Interviewer: The target is a VapC toxin family PIN domain ribonuclease from Balneolaceae: MKILIDSDVCIDFLTGRAPHFMYSQKLFWKAENNQLDAVVSPESFSNIFYVLRKFYTSEHIITKLNGMRSLVEVANLNGSVIDQALNAGWSDFEDAIQHFYAIDSSCEAIITRNLRDYKKAKLQVFTPFELIEQL

The starting nanobody, numbered sequentially along its chain, is: QVQLVESGGGLVQAGGSLRLSCAASGFTSFIIAMRWYRQAPGKEREWVAAISEVFNEIYYADSVKGRFTISRDNAKNTVYLQMNSLKPEDTAVYYCNVKARPIGGNAYDYWGQGTQVTVSA

Here is the predicted structure of the unmutated complex.
């Protein structure tokens, strides 16, 4: 199963913040053990760095991002993803971009903390908890 | 290019010990996990032990917990499996596995050719 993991789930994993990290950690563990194919967008790396610098040094954030990078495939940025997002009419443009990254990467689902962010998605959308319970 | 070479297999009496080695060469700077698997005749390959670099943890299959110890020597780029209190059901070909990511690429699982372990009653 190939999935796109959005930034909030990645942040939960990297910060270890309860209660969310329990299922995000299981998700990334499954990716390490070839039970899932995980995809993360290139923009998520930048967004995660920006968020985490409130809590960690830049060196520590780079170490965390290297760990995550080792568990995931990075989605390809291309003009088609951007054009589809610009023309999709979503109220949150960043979520639209994530959606079209998932499509362009042939993902079967998007994994997010908040299903409401992806109500217009043309893919299945799960929380980490929901996906882990189905596996 | 990555290569894995297992050694240390052989014939041993039940209750005895063996130490397997897996020499790794050609690795990039991003080793994710190092593992041992085994395959008995007529059975599917099964996981035995792992070191996760990302989670900084060591894991064992229930069937070997307390008897087997996985370790590594980063200076020699070598992973070991110390097998104590061996049983006839431990008889198998033992495979080294390394999950690693080349710079600019995706993660890939690398496999050794295997080393035979035979435990006599």
């Amino acid at each position: 199963m190939k999935i796109l993991i959005d930034s909030d789930v990645c942040i939960d994993f990297l910060t270890g913040r309860a209660p969310h990290f329990m299922y995000s950690q299981k998700l990334f563990w499954k990716a390490e053990n070839n039970q899932l194919d995980a995809v993360v967008s290139p923009e998520s790396f930048s967004n995660i760095f920006y968020v985490l610098r409130k809590f960690y040094t830049s060196e520590h954030i780079i170490t965390k991002l290297n760990g995550m990078r080792s568990l995931v495939e990075v989605a390809n940025l291309n003009g088609s993803v951007i054009d589809q997002a610009l023309n999709a009419g979503w109220s949150d443009f960043e979520d639209a971009i994530q959606h079209f990254y998932a499509i362009d990467s042939s993902c079967e689902a998007i994994i997010t903390r908040n299903l409401r962010d992806y109500k217009k998605a043309k893919l299945q959308v799960f929380t980490p908890f929901e996906l882990i319970e189905q596996l | 290019q990555v290569q894995l070479v297992e050694s240390g297999g052989g014939l041993v009496q039940a209750g005895g010990s063996l130490r397997l080695s897996c020499a790794a060469s050609g690795f990039t700077s991003f080793i994710i996990a190092m593992r041992w698997y085994r395959q008995a005749p007529g059975k599917e390959r099964e996981w035995v032990a792992a070191i996760s670099e990302v989670f900084n943890e060591i894991y064992y299959a229930d069937s070997v917990k307390g008897r087997f110890t996985i370790s590594r020597d980063n200076a020699k780029n070598t992973v070991y499996l110390q097998m104590n209190s061996l049983k006839p059901e431990d008889t198998a070909v033992y495979y080294c596995n390394v999950k690693a990511r080349p710079i600019g690429g995706n993660a890939y699982d690398y496999w050794g050719q295997g080393t035979q372990v035979t435990v006599s009653a």

Designer: Every structure and every effect of a sequence change here is a computed prediction, not a measurement.

Interviewer: The first trial swaps F to R at position 30 and I to V at position 32 in CDR1, and N to D at position 106 in CDR3. F30 grazes the target's S70, I32 rests on its E32 and S70, and N106 on its E73. Is weaker binding predicted?

Designer: No, better binding is predicted, and this becomes the reference. R30 lies against the target's N66, V32 keeps the old contacts, and D106 forms a salt bridge with the target's R69, despite a like charge nearby at E73. The binder's Y59 also reaches the target's W29, and its R101 engages N66 and S70. The charge pairing plausibly helps, but no swap is isolated.

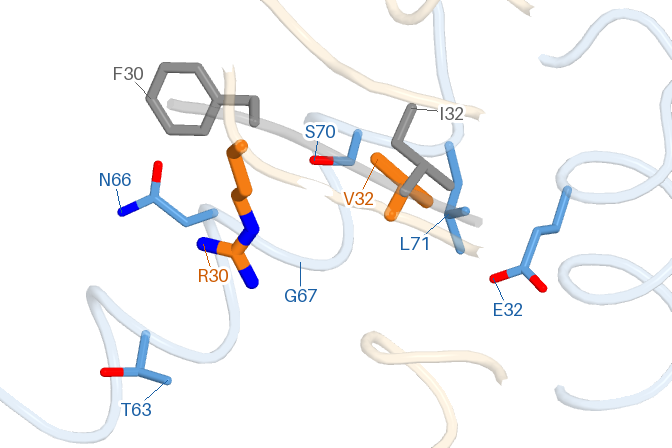
I to V at position 32 and F to R at position 30, old side chains gray and new ones orange, with target residues including E32, N66 and S70 in blue. In every panel, a dashed line is a polar contact in that particular model; the text goes by what most predictions agree on, which may be fewer bonds.

Interviewer: Next is F to M at position 55 in CDR2, where the ring touches the target's F13, Q25, F28, W29 and E32. Is predicted binding tightened or loosened?

Designer: Tightened, the prediction suggests, so M55 joins the reference. It keeps F13, Q25 and W29, while the binder's W47 gains the target's N33 and its A50 gains W29. Flexible methionine may fit this aromatic patch in a way that lets its neighbors settle closer.

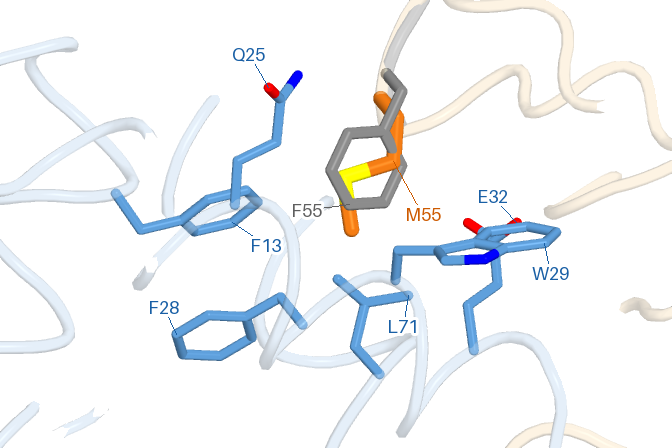
F to M at position 55, with target F13, Q25, F28 and W29.

Interviewer: Should V to T at position 32 be avoided? The valine sits against the target's E32 and S70.

Designer: Yes, predicted binding drops sharply. Threonine only brushes those residues, though the binder's A107 moves against S70. It has nearly valine's shape with a hydroxyl replacing a methyl, so this spot probably prefers nonpolar packing.

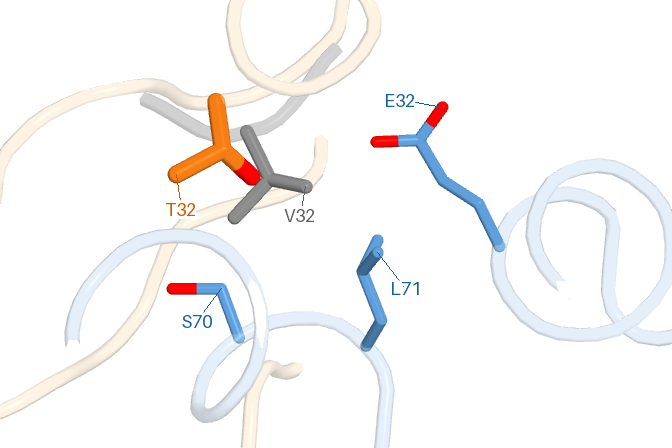
V to T at position 32, with target E32, S70 and L71.

Interviewer: Take A to W at position 50 in CDR2, where alanine touches the target's W29. Which way does predicted affinity shift?

Designer: Downward, and predicted to fall a long way. No reliable bound arrangement emerges, so there are no new contacts to read. Tryptophan may simply be too large for the space.

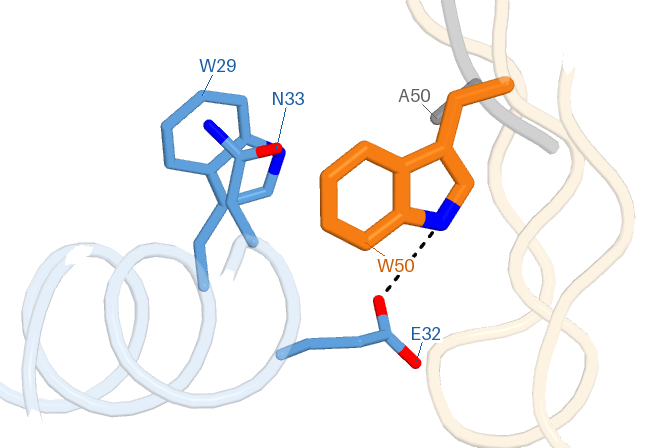
A to W at position 50, with target W29, E32 and N33.

Interviewer: Now come A to L at position 50, E to T at position 57 and R to T at position 101. A50 touches the target's W29, E57 skims its Q25, and R101 hydrogen-bonds to its N66 and S70 while lying against R69. Is weaker binding expected than with the reference?

Designer: Yes, much weaker binding is predicted, with no dependable placement on the target. Threonine is probably too short to replace arginine's hydrogen bonds, but either of the other swaps could contribute.

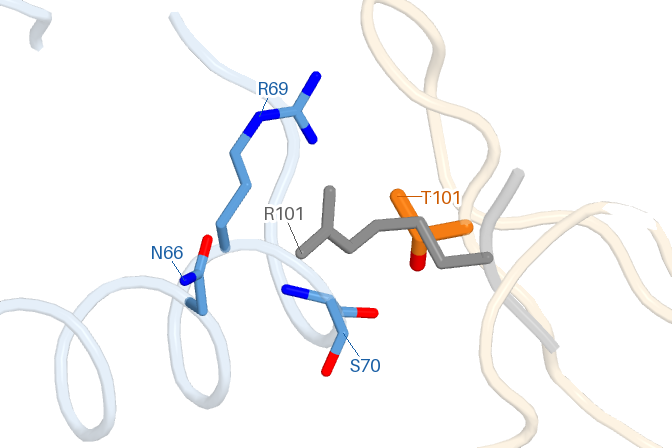
R to T at position 101, with target N66, R69 and S70.

Interviewer: With A to H at position 107 in CDR3, where alanine just reaches the target's S70, is modelled binding tightened or loosened?

Designer: Greatly loosened, by the look of the prediction. The complex is too uncertain to show contacts. A residue that contributes little contact may still have no room for a ring.

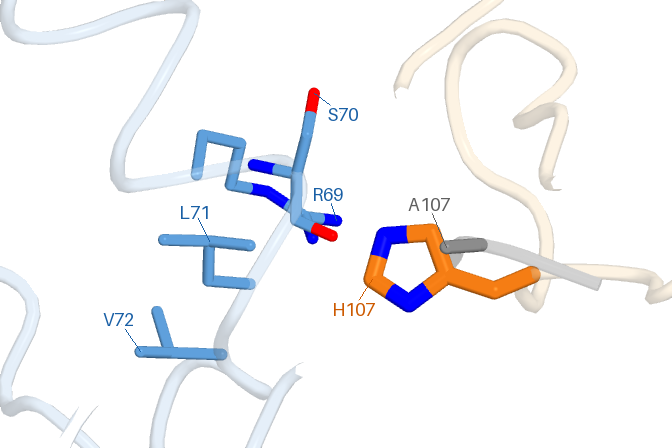
A to H at position 107, with target R69, S70, L71 and V72.

Interviewer: Consider V to I at position 54, K to R at position 99 and A to G at position 107. V54 rests on the target's G67 and L71, K99 touches its E32 and hydrogen-bonds to N34, and A107 grazes S70. Should this combination be avoided?

Designer: Yes, modelled binding falls steeply, and no convincing pose remains. Each swap is conservative, yet added bulk at 54 or 99 could crowd the interface, and glycine could make CDR3 floppier. Their effects cannot be separated.

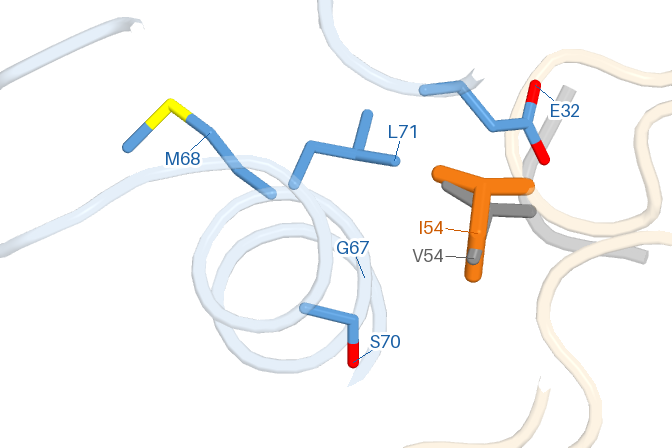
V to I at position 54, with target G67, M68, S70 and L71.

Interviewer: The next trial has V to I at position 32, A to S at position 33 and M to F at position 55. V32 touches the target's E32 and S70, A33 its E32, and M55 its F13, Q25 and W29. Which way does computed affinity go?

Designer: Downward, with a large predicted loss and no trustworthy complex. These swaps restore starting residues at 32 and 55, and phenylalanine has already fared worse than methionine. Serine may add to the loss, but its share is unknown.

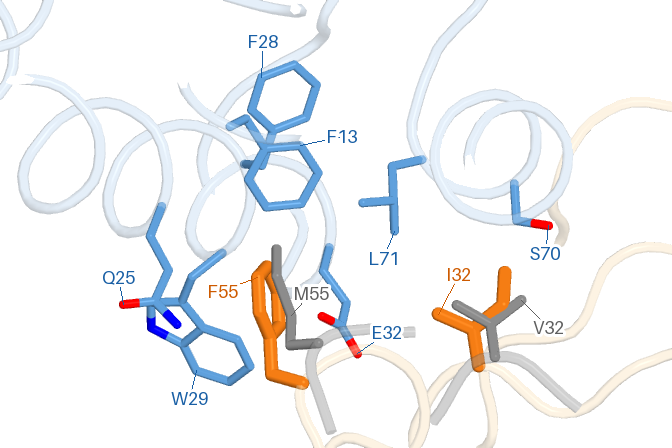
M to F at position 55 and V to I at position 32, with target F13, W29, E32 and S70.

Interviewer: In CDR3, D109 hydrogen-bonds to the target's N34. Is weaker binding predicted with D to N at position 109?

Designer: Yes, far weaker binding is predicted. Yet the hydrogen bond survives, and the binder's K99 merely trades its packing on the target's E32 for a hydrogen bond to that residue's backbone. The contacts don't explain so large a loss. Perhaps the negative charge helps organize CDR3.

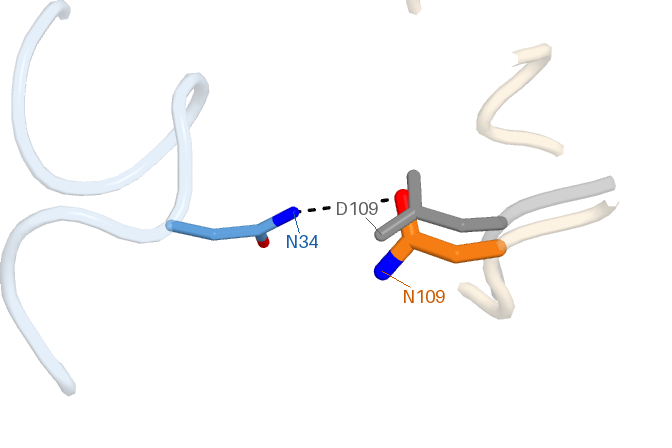
D to N at position 109, with target N34.

Interviewer: Then there are S to R at position 52, Y to I at position 59 and G to E at position 105. S52 hydrogen-bonds to the target's E32, Y59 leans on its W29, and G105 brushes its R69. Tightened or loosened?

Designer: Loosened considerably in the prediction, which finds no settled pose. Arginine near E32 and glutamate near R69 look complementary, but both replace tiny residues and may not fit. Losing the tyrosine ring could also matter.

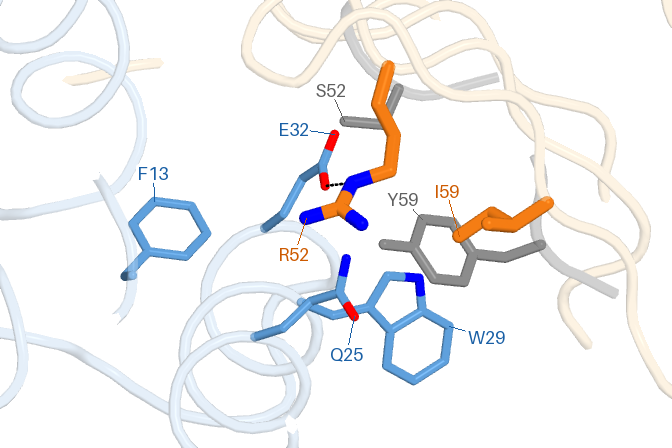
S to R at position 52 and Y to I at position 59, with target Q25, W29 and E32.

Interviewer: Should D to Y at position 109 be avoided? Again, the aspartate's partner is the target's N34.

Designer: Yes, computed binding drops heavily, and the binder's placement becomes uncertain. Asparagine and tyrosine differ greatly in size but both lack the charge, which supports the inference that the carboxylate matters.

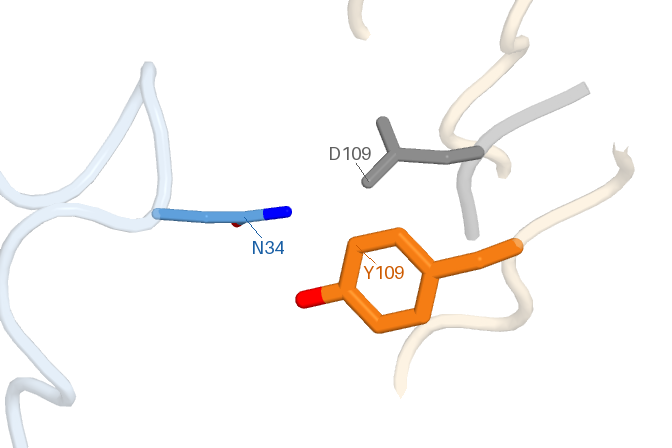
D to Y at position 109, with target N34.

Interviewer: Predict the direction for A to E at position 33 in CDR1, where alanine touches the target's E32.

Designer: Downward; predicted affinity drops a great deal. No credible complex emerges. A longer, acidic side chain beside the target's glutamate could bring both crowding and repulsion.

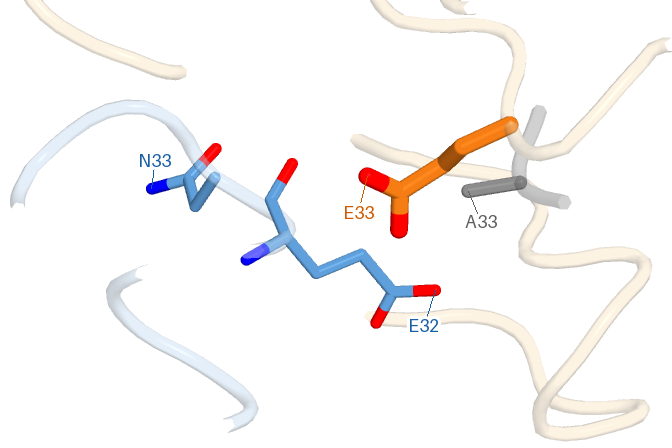
A to E at position 33, with target E32 and N33.

Interviewer: With A to I at position 50, replacing the alanine against the target's W29, is weaker binding expected?

Designer: No, better binding is expected, and I50 enters the reference. It only lightly touches the target's W29, E32 and N33, while the binder's W47 and K99 lose their packing on N33 and E32 respectively, so contacts don't explain the gain. Isoleucine may fill a space that tryptophan overfills, or suit the local strand. Leucine appears only alongside other swaps, so it offers no clean comparison.

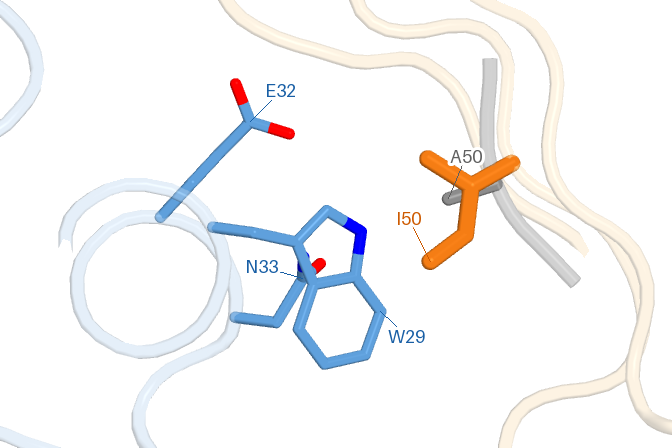
A to I at position 50, with target W29, E32 and N33.

Interviewer: With R to P at position 30, where arginine lies against the target's N66, is predicted binding tightened or loosened?

Designer: Much loosened, the prediction indicates, leaving no well-defined complex. Proline lacks arginine's reach and restricts the backbone, so it may distort CDR1 as well.

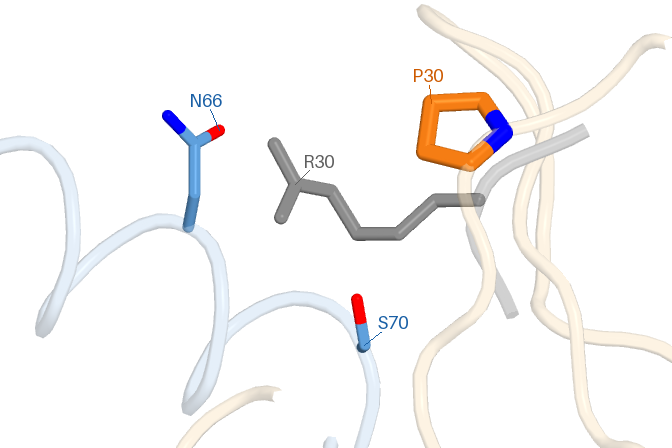
R to P at position 30, with target N66 and S70.

Interviewer: Should N to E at position 56 be avoided? This CDR2 asparagine has no consistent contact with the target.

Designer: Not necessarily; it is predicted to be about neutral, and the reference keeps asparagine. Glutamate finds no steady partner either, although the binder's K99 regains its packing on the target's E32. The position probably lies outside the interface.

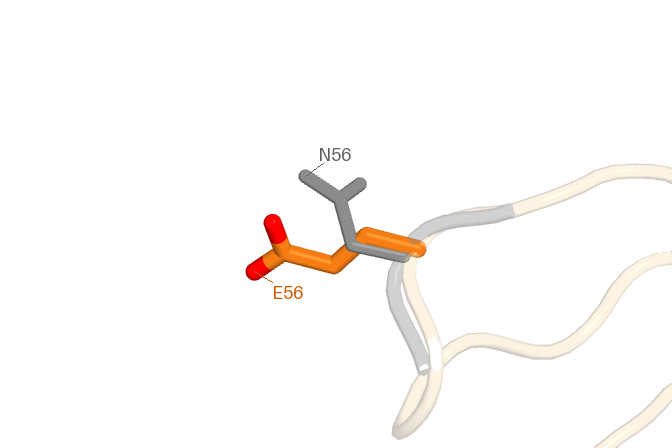
N to E at position 56, with no target residue close enough to be drawn.

Interviewer: Which design is best overall?

Designer: The one carrying R30, V32, I50, M55 and D106. It is predicted to bind far better than the start, with moderate confidence in the modelled interface: QVQLVESGGGLVQAGGSLRLSCAASGFTSRIVAMRWYRQAPGKEREWVAIISEVMNEIYYADSVKGRFTISRDNAKNTVYLQMNSLKPEDTAVYYCNVKARPIGGDAYDYWGQGTQVTVSA

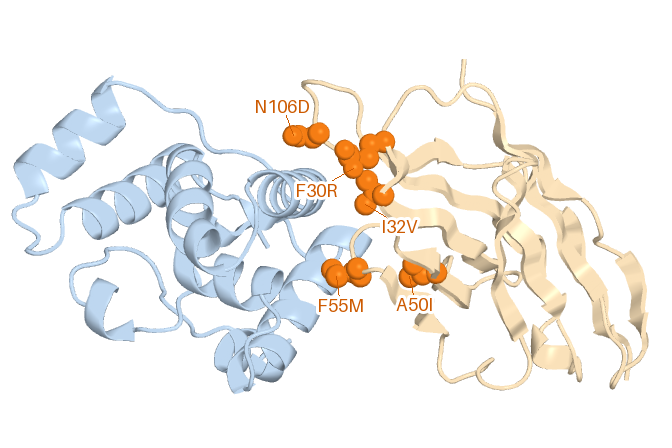
The whole final complex, target pale blue and binder pale orange, with side chains that differ from the start as orange spheres.

Interviewer: What does this target want from a binder?

Designer: On its helical patch of F13, F28 and W29, the predictions favor flexible, nonpolar methionine at binder position 55, with W47 and Y59 against W29 and isoleucine nearby at 50. Around the target's E32, G67, S70 and L71, they favor compact side chains: valine at 32 and 54, and alanine at 33 and 107.

Polar contacts complete the modelled interface. The binder's R35 and S52 hydrogen-bond to the target's E32, and K99 and D109 to its N34. R30 and R101 reach the target's N66, R101 also holds S70, and D106 pairs with R69. Several of these are never varied alone, so their individual importance is uncertain.

The predictions argue against proline at 30, threonine at 32, glutamate at 33, tryptophan at 50, histidine at 107 and losing the charge at 109. They favor close fit over added bulk, even where a larger side chain promises an attractive charge or more contact.